Target, a bacterial glyoxalase: MSYDMMVFDPAVAPRDAAAFLEWYDAQTEWSEKHEYDDPAVSVPALQAWFAAIVEHFPPMNGPLADDEDDRPEVTDYSVGQHVIYASFADSVAENAHGLVQVLANAHQVGFFDASGDGAIVFPDGTVVVPE

Starting antibody Fv: VH: EVQLVQSGAEVKKPGESLKISCKGSGYTFTKYAMGWVRQMPGKGLEWMGDIFPVISRSYYSEKFKVQVTISADKSISTAYLQWSSLKASDTAMYYCARIPLTQGFVIDYWGQGTLVTVSS VL: DIVMTQTPLSLSVTPGQPASISCRSSQSIESSYGIISLHWYLQKPGQSPQLLIYEVSNRYEGVPDRFSGSGSGTDFTLKISRVEAEDVGVYYCMQRRKTKRTFGQGTKVEIK

Predicted structure:
């Protein structure tokens, strides 16, 4: 039971809804040659977003994870070059939804509401909603 | 055009409660955090805590976390600092401080300060 | 808690002369992602503090270029290349790490 959201590199993400969903499917095949747990592989804006969000929703995996931390805020991140996918516990999802979005805007990265209404938000304010 | 307007000076007695306010305007309140900073007469700045209104979560200095409550009301763009029982040692100037969610969470704007005087 | 120690605590400067203020942390304040949240503020007499420098070396909007910041590890410096009368006040460094902030004790700058 999780609420999933993704932030993404707006420079490479398609702005057409159908093309975006195809791109999203390709990105979430996790085929890059690394462990998906270290933001050093991500573009700089995503690294900055990750550094900010983990202060509030600590990572479940990777070099900074605390295996003894069992708070509901501990979050499963999958970290790629151009996307960061996050699976939040339902009990914290409303707060996470707010914070992920305001941080995405502040760091000029895209936002995709994967478990919600499927809104795709670009940092220039463009909103794309798949049908 | 960004303004942080704090509530007026307070004169209180030990043991009384108090809630002071800081209203933010000229920006979207929930896109920023808000901090509180104490300055005792003739002394330096002391960080008390920050609130992130978007998630209604406060982070406190160890020194202050059992002494005050920091809260916010998003609907009126206002942050609060609250004591349940004031002490004479709470006599100080209290500043609210706006915190962007980038730039290392720096404090970029300060309120005018609220002077709290606690004496018998 | 991370302690920030400023030196000197007081400076008396002839107008037009340089000033240098040191701020040292009790431990590294660099995040695991290479970010150093070390900031400098000025509190002019009778005023609220104002931001000068953020993240070690970035001048805030409207801050004159006579102000510069530098440093790494645990040692950070604010420099004023030519002190002017409007620069009098108390200068504070402040660090932020893991949601917590700590100010230095302040450096008072006066004109001789």
């Amino acid at each position: 039971m999780s609420y999933d959201m993704m932030v993404f590199d707006p420079a490479v993400a398609p702005r057409d809804a159908a093309a975006f969903l195809e791109w999203y499917d390709a990105q979430t095949e996790w085929s890059e040659k690394h462990e998906y747990d270290d933001p050093a592989v991500s573009v700089p804006a995503l690294q900055a977003w990750f550094a900010a969000i983990v202060e509030h929703f600590p990572p479940m995996n990777g070099p900074l994870a605390d295996d003894e931390d069992d708070r509901p805020e501990v979050t499963d991140y999958s970290v790629g070059q151009h996307v960061i996918y996050a699976s939040f516990a339902d009990s914290v999802a409303e707060n996470a939804h707010g914070l992920v979005q305001v941080l995405a805007n502040a760091h000029q990265v895209g936002f995709f509401d994967a478990s919600g209404d499927g809104a795709i938000v670009f940092p220039d304010g463009t909103v794309v909603v798949p049908e | 055009e960004v303004q942080l307007v704090q509530s007026g000076a307070e004169v209180k007695k030990p043991g009384e409660s108090l809630k002071i306010s800081c209203k933010g305007s000229g920006y979207t309140f929930t896109k920023y955090a808000m901090g509180w900073v104490r300055q005792m007469p003739g002394k330096g700045l002391e960080w008390m805590g920050d609130i992130f209104p978007v998630i209604s979560r406060s982070y406190y200095s160890e020194k202050f976390k059992v002494q005050v409550t920091i809260s916010a009301d998003k609907s009126i763009s206002t942050a609060y600092l609250q004591w349940s029982s004031l002490k004479a040692s709470d006599t100080a100037m209290y500043y609210c401080a706006r915190i962007p969610l980038t730039q290392g969470f720096v404090i970029d704007y300060w309120g005018q300060g609220t002077l709290v005087t606690v004496s018998s | 808690d991370i302690v920030m120690t400023q030196t000197p605590l007081s400076l008396s400067v002839t107008p037009g002369q340089p000033a240098s203020i040191s701020c040292r942390s009790s431990q590294s304040i660099e995040s695991s992602y290479g970010i150093i949240s070390l900031h400098w503020y000025l509190q002019k007499p009778g005023q609220s503090p104002q931001l000068l420098i953020y993240e070690v070396s970035n001048r805030y909007e409207g801050v004159p270029d006579r102000f510069s910041g530098s440093g790494s590890g645990t040692d950070f410096t604010l420099k004023i290349s030519r002190v002017e009368a409007e620069d009098v006040g108390v200068y504070y460094c402040m660090q932020r790490r893991k949601t917590k902030r700590t100010f230095g004790q302040g450096t008072k700058v006066e004109i001789k």

Binder residues are marked HC (heavy chain) or LC (light chain) and numbered sequentially along each chain. The site is largely helical: HC loops cover a hydrophobic patch formed by target Leu99, Val102 and Leu103 and meet target His56, while binder arginines pair with target Glu55 and Glu73. An LC loop reaches target Leu64. All structures and effects on binding described here are computed predictions, not laboratory measurements.

What happens on changing HC phenylalanine 52 to asparagine? The modelled interaction gets much weaker. The ring rests against target His56, and without it the binder cannot be placed reliably. A small polar amide probably cannot replace that broad surface.

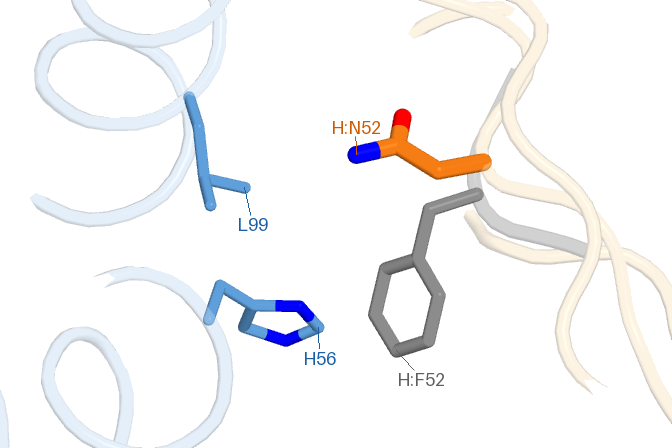
HC phenylalanine 52 to asparagine, overlaid on the earlier pose, with the old side chain gray, the new one orange, and target His56 and Leu99 blue. Dashes in these pictures mark polar contacts in a single prediction; a bond that most other predictions lack is treated as absent in the text.

How does a variant with HC tyrosine 59 to tryptophan and HC leucine 101 to isoleucine fare? Its modelled interaction is far weaker. HC Tyr59 hydrogen-bonds to target His56, while HC Leu101 lies against target Val102 and Leu103. Extra ring bulk or altered branching could spoil the fit, but no dependable pose shows which.

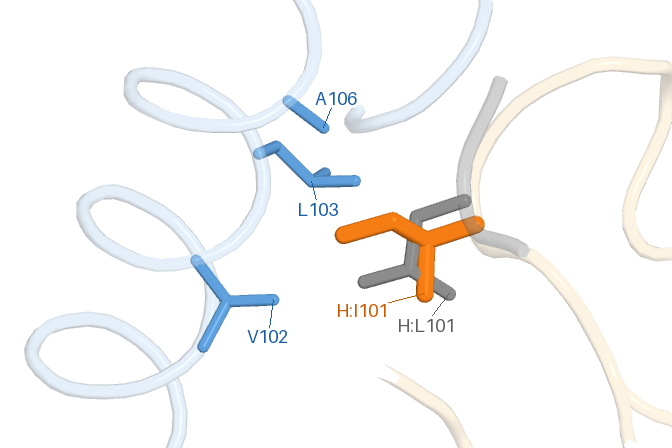
HC leucine 101 to isoleucine beside target Val102, Leu103 and Ala106.

What about HC lysine 31 to valine with LC arginine 96 to tyrosine? This weakens the modelled interaction and leaves the pose uncertain. HC Lys31 only grazes target Val102 and Asn105, whereas LC Arg96 forms a salt bridge with target Glu55. Neutral tyrosine cannot supply that charge, a plausible but unisolated cause.

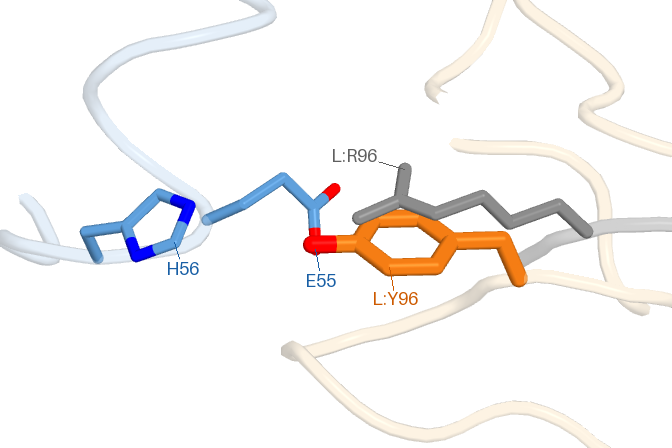
LC arginine 96 to tyrosine near target Glu55 and His56.

What follows from HC phenylalanine 52 to methionine plus HC isoleucine 55 to asparagine? A much weaker modelled interaction results, with no trustworthy placement. The pair removes the ring against target His56 and puts a polar group where isoleucine meets target Asn95 and Leu99. Either could be costly.

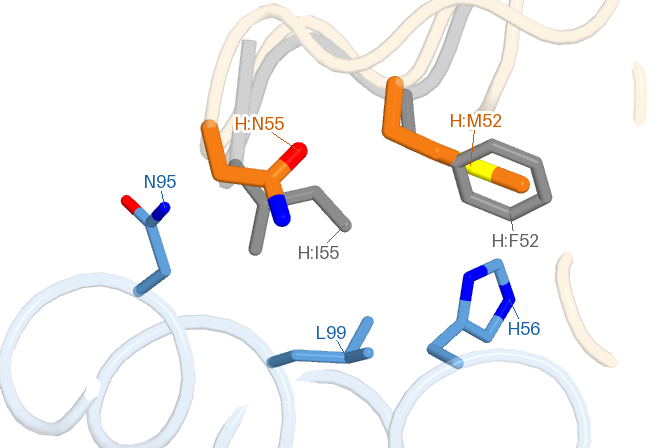
HC phenylalanine 52 to methionine and isoleucine 55 to asparagine, overlaid on the earlier pose, with target His56, Asn95 and Leu99.

How do HC tyrosine 59 to leucine and HC threonine 102 to aspartate compare with the running best? The modelled interaction becomes far weaker, and the pose is unresolved. Leucine cannot hydrogen-bond to target His56 as tyrosine does. Aspartate brings a charge where threonine sits against target Ala106 and His107, possibly an expensive place to shed water.

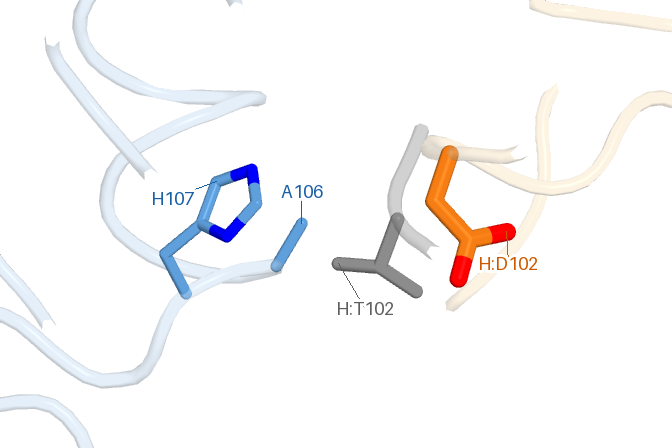
HC threonine 102 to aspartate beside target Ala106 and His107.

What if the substitutions are HC tyrosine 59 to arginine and HC leucine 101 to threonine? The modelled interaction weakens greatly. No reliable complex emerges, but the loss may reflect giving up the aromatic ring at target His56, the hydrophobic reach toward target Val102 and Leu103, or both.

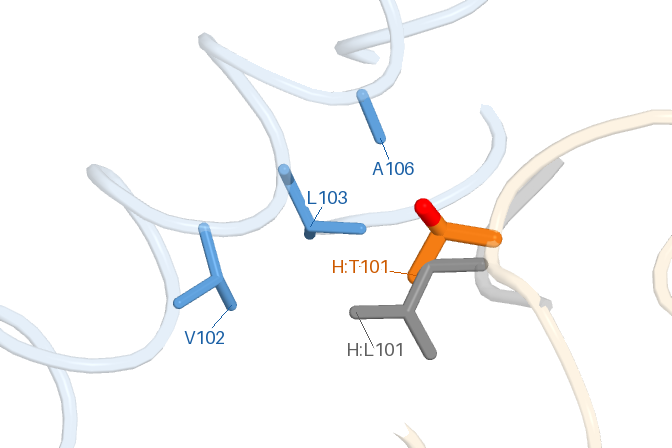
HC leucine 101 to threonine, overlaid on the earlier pose, with target Val102, Leu103 and Ala106.

What does HC phenylalanine 105 to arginine do? It makes the modelled interaction much weaker and the binder's position doubtful. The ring lies against target Ala52, whose methyl group offers nothing to compensate a charge, so arginine probably suits this spot poorly.

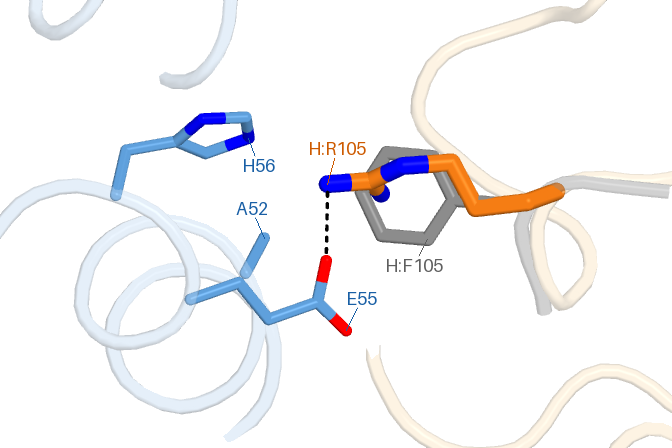
HC phenylalanine 105 to arginine near target Ala52, Glu55 and His56.

How does the design respond to HC isoleucine 55 to glutamine with LC lysine 98 to tyrosine? The modelled interaction gets far weaker, without a settled pose. Glutamine, like asparagine earlier, makes a partner of target Leu99 polar. LC Lys98 only brushes target Glu55, though losing its charge may also matter.

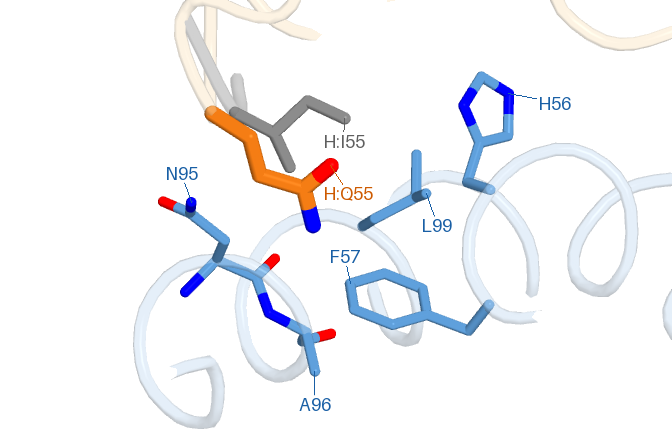
HC isoleucine 55 to glutamine, overlaid on the earlier pose, with target residues including His56, Asn95 and Leu99.

What comes of LC serine 32 to asparagine? The modelled interaction gets stronger, and this variant becomes the running best. Both side chains rest on target Leu64, so the contacts do not explain the gain, although the larger amide may fit more closely.

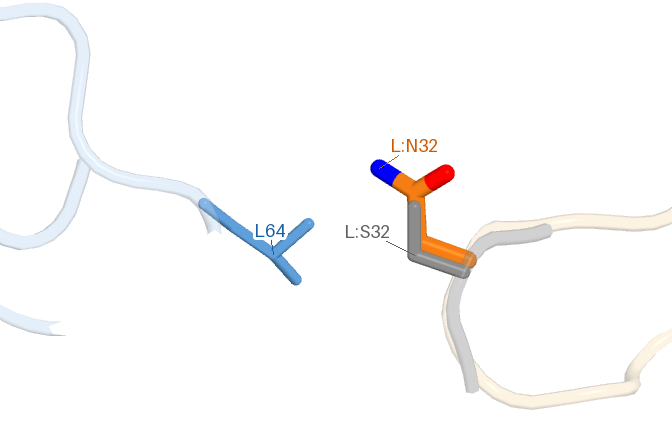
LC serine 32 to asparagine beside target Leu64.

What is the effect of HC lysine 31 to aspartate? The modelled interaction stays about the same, and the substitution is not kept. A faint contact with target Val102 remains, that with target Asn105 goes, and HC Thr102 loses its packing against target His107. Tolerating a charge reversal suggests that HC position 31 is peripheral.

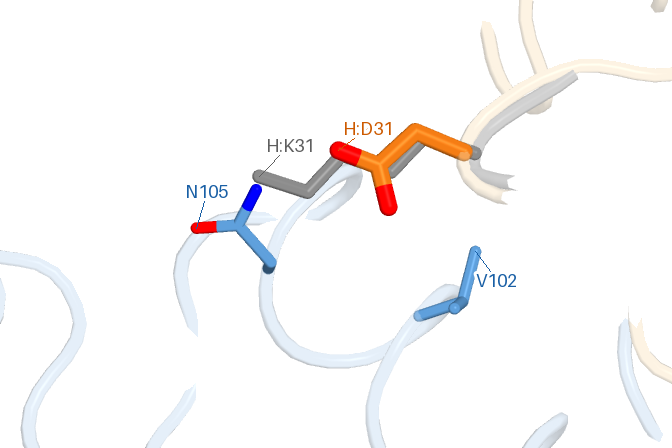
HC lysine 31 to aspartate near target Val102 and Asn105.

Where do HC lysine 31 to serine and LC asparagine 32 to arginine lead? They give a weaker modelled interaction than the running best. The arginine keeps the contact with target Leu64, reaches target Pro63 and forms a salt bridge with target Asp38. However, the serine makes no lasting contact, and LC Tyr33 loses its packing against target Val54. A new salt bridge does not guarantee a net gain.

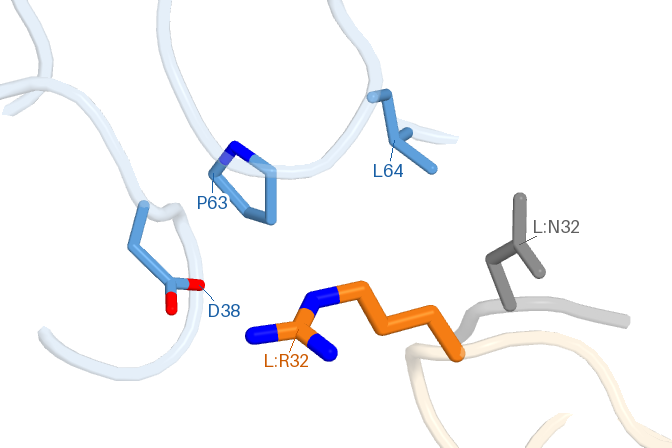
LC asparagine 32 to arginine with target Asp38, Pro63 and Leu64.

What about HC alanine 33 to glutamate together with HC arginine 57 to lysine? The modelled interaction is much weaker. In the running best, HC Arg57 forms a salt bridge with target Glu73 and a hydrogen bond to the backbone of target His56. Lysine merely skims Glu73, suggesting that charge cannot stand in for arginine's reach and geometry. The glutamate, replacing an alanine without steady contacts, edges up to His56 and may share the blame. Target Leu99 also loses HC Val54 and Ile55 as partners, while gaining HC Phe52.

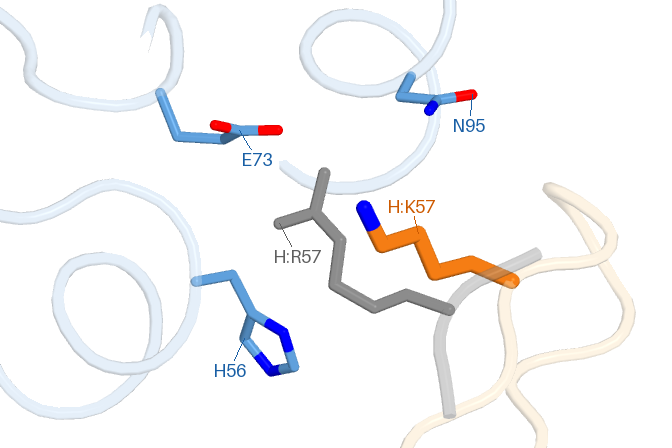
HC arginine 57 to lysine with target His56, Glu73 and Asn95.

How does HC valine 54 to tyrosine fare alongside HC leucine 101 to aspartate? The modelled interaction weakens sharply, leaving no credible pose. HC Val54 fits against target Gly98, Leu99 and Val102, where tyrosine may be too large. Aspartate would bring a charge to the hydrophobic surface of target Val102 and Leu103.

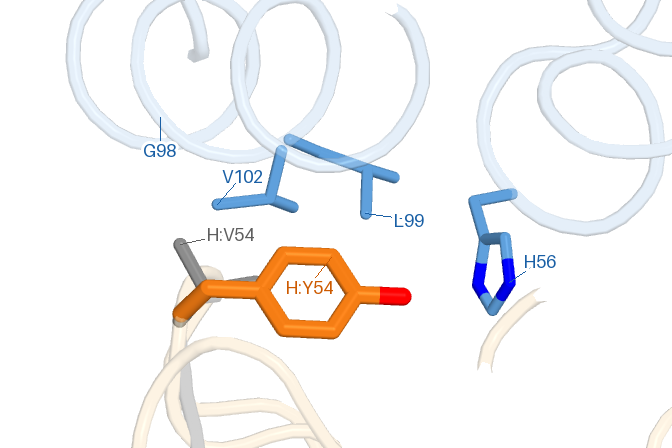
HC valine 54 to tyrosine, overlaid on the earlier pose, with target His56, Gly98, Leu99 and Val102.

What happens when HC lysine 31 to aspartate is combined with HC phenylalanine 105 to tyrosine? The modelled interaction gets much stronger, and both substitutions enter the running best. The aspartate alone made little difference, which points to the tyrosine, by itself or in combination. Where phenylalanine packed against target Ala52, tyrosine lightly touches both Ala52 and target Glu55. Its hydroxyl may suit this polar edge, but such slight contacts hardly explain so large a gain.

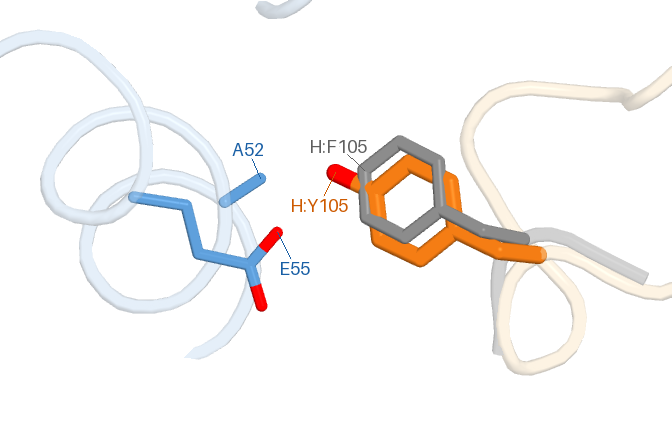
HC phenylalanine 105 to tyrosine near target Ala52 and Glu55.

What do HC valine 106 to alanine and LC tyrosine 33 to glycine bring? The modelled interaction strengthens, and both are carried forward. Neither residue at HC position 106 has a steady target contact. Glycine gives up the tyrosine's packing against target Pro39, Phe50, Ala51 and Leu64, and the backbone of HC Leu101 loses its hydrogen bond to target His107. These losses do not explain the gain. The loops may settle more easily, but neither substitution can be credited alone.

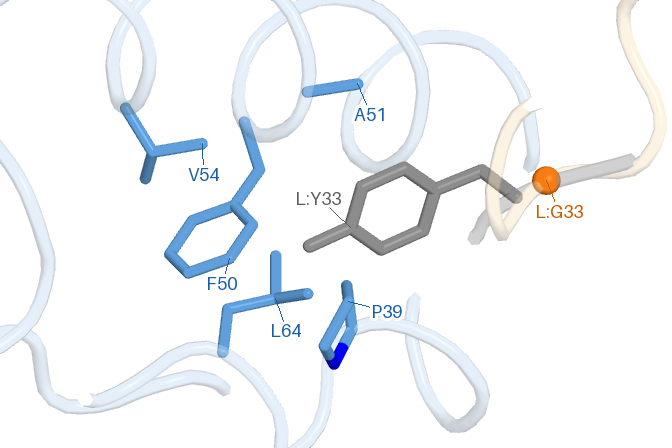
LC tyrosine 33 to glycine with target Pro39, Phe50, Ala51, Val54 and Leu64.

That variant is the overall best, with a confidently predicted interface and a far stronger modelled interaction than the start. It carries HC Asp31, Tyr105 and Ala106, and LC Asn32 and Gly33.

Its sequence: VH: EVQLVQSGAEVKKPGESLKISCKGSGYTFTDYAMGWVRQMPGKGLEWMGDIFPVISRSYYSEKFKVQVTISADKSISTAYLQWSSLKASDTAMYYCARIPLTQGYAIDYWGQGTLVTVSS VL: DIVMTQTPLSLSVTPGQPASISCRSSQSIESNGGIISLHWYLQKPGQSPQLLIYEVSNRYEGVPDRFSGSGSGTDFTLKISRVEAEDVGVYYCMQRRKTKRTFGQGTKVEIK

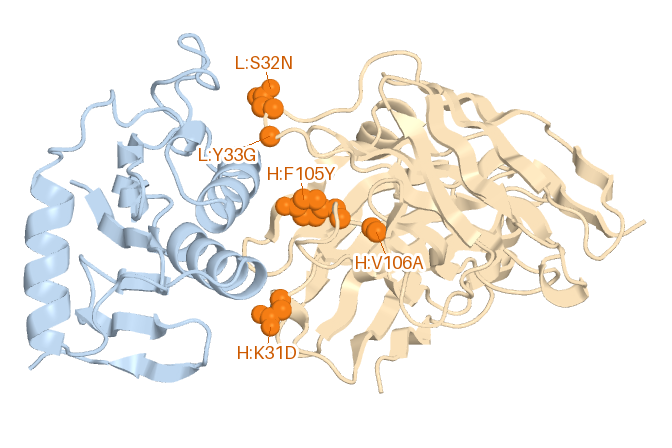
The whole final complex, with the target pale blue, the binder pale orange, and side chains that differ from the start as orange spheres.

For this target, the predictions favor aromatic HC Phe52 and Tyr59 against target His56, with the tyrosine also supplying a hydrogen bond. They favor aliphatic HC Val54, Ile55 and Leu101 over the patch of target Leu99, Val102 and Leu103, and small, neutral HC Thr102 beside target Ala106 and His107. Arginines at HC 57 and LC 96 pair with target Glu73 and Glu55, respectively. Many of these preferences come from paired substitutions, so their individual weights are uncertain.

Around this core, the predictions favor tyrosine at HC 105 and asparagine at LC 32, accept either charge at HC 31, and prefer small residues at HC 106 and LC 33 taken together. They argue against stripping away the rings at target His56, putting polar or charged side chains over the hydrophobic patch, placing arginine at HC 105, or giving up the established salt bridges.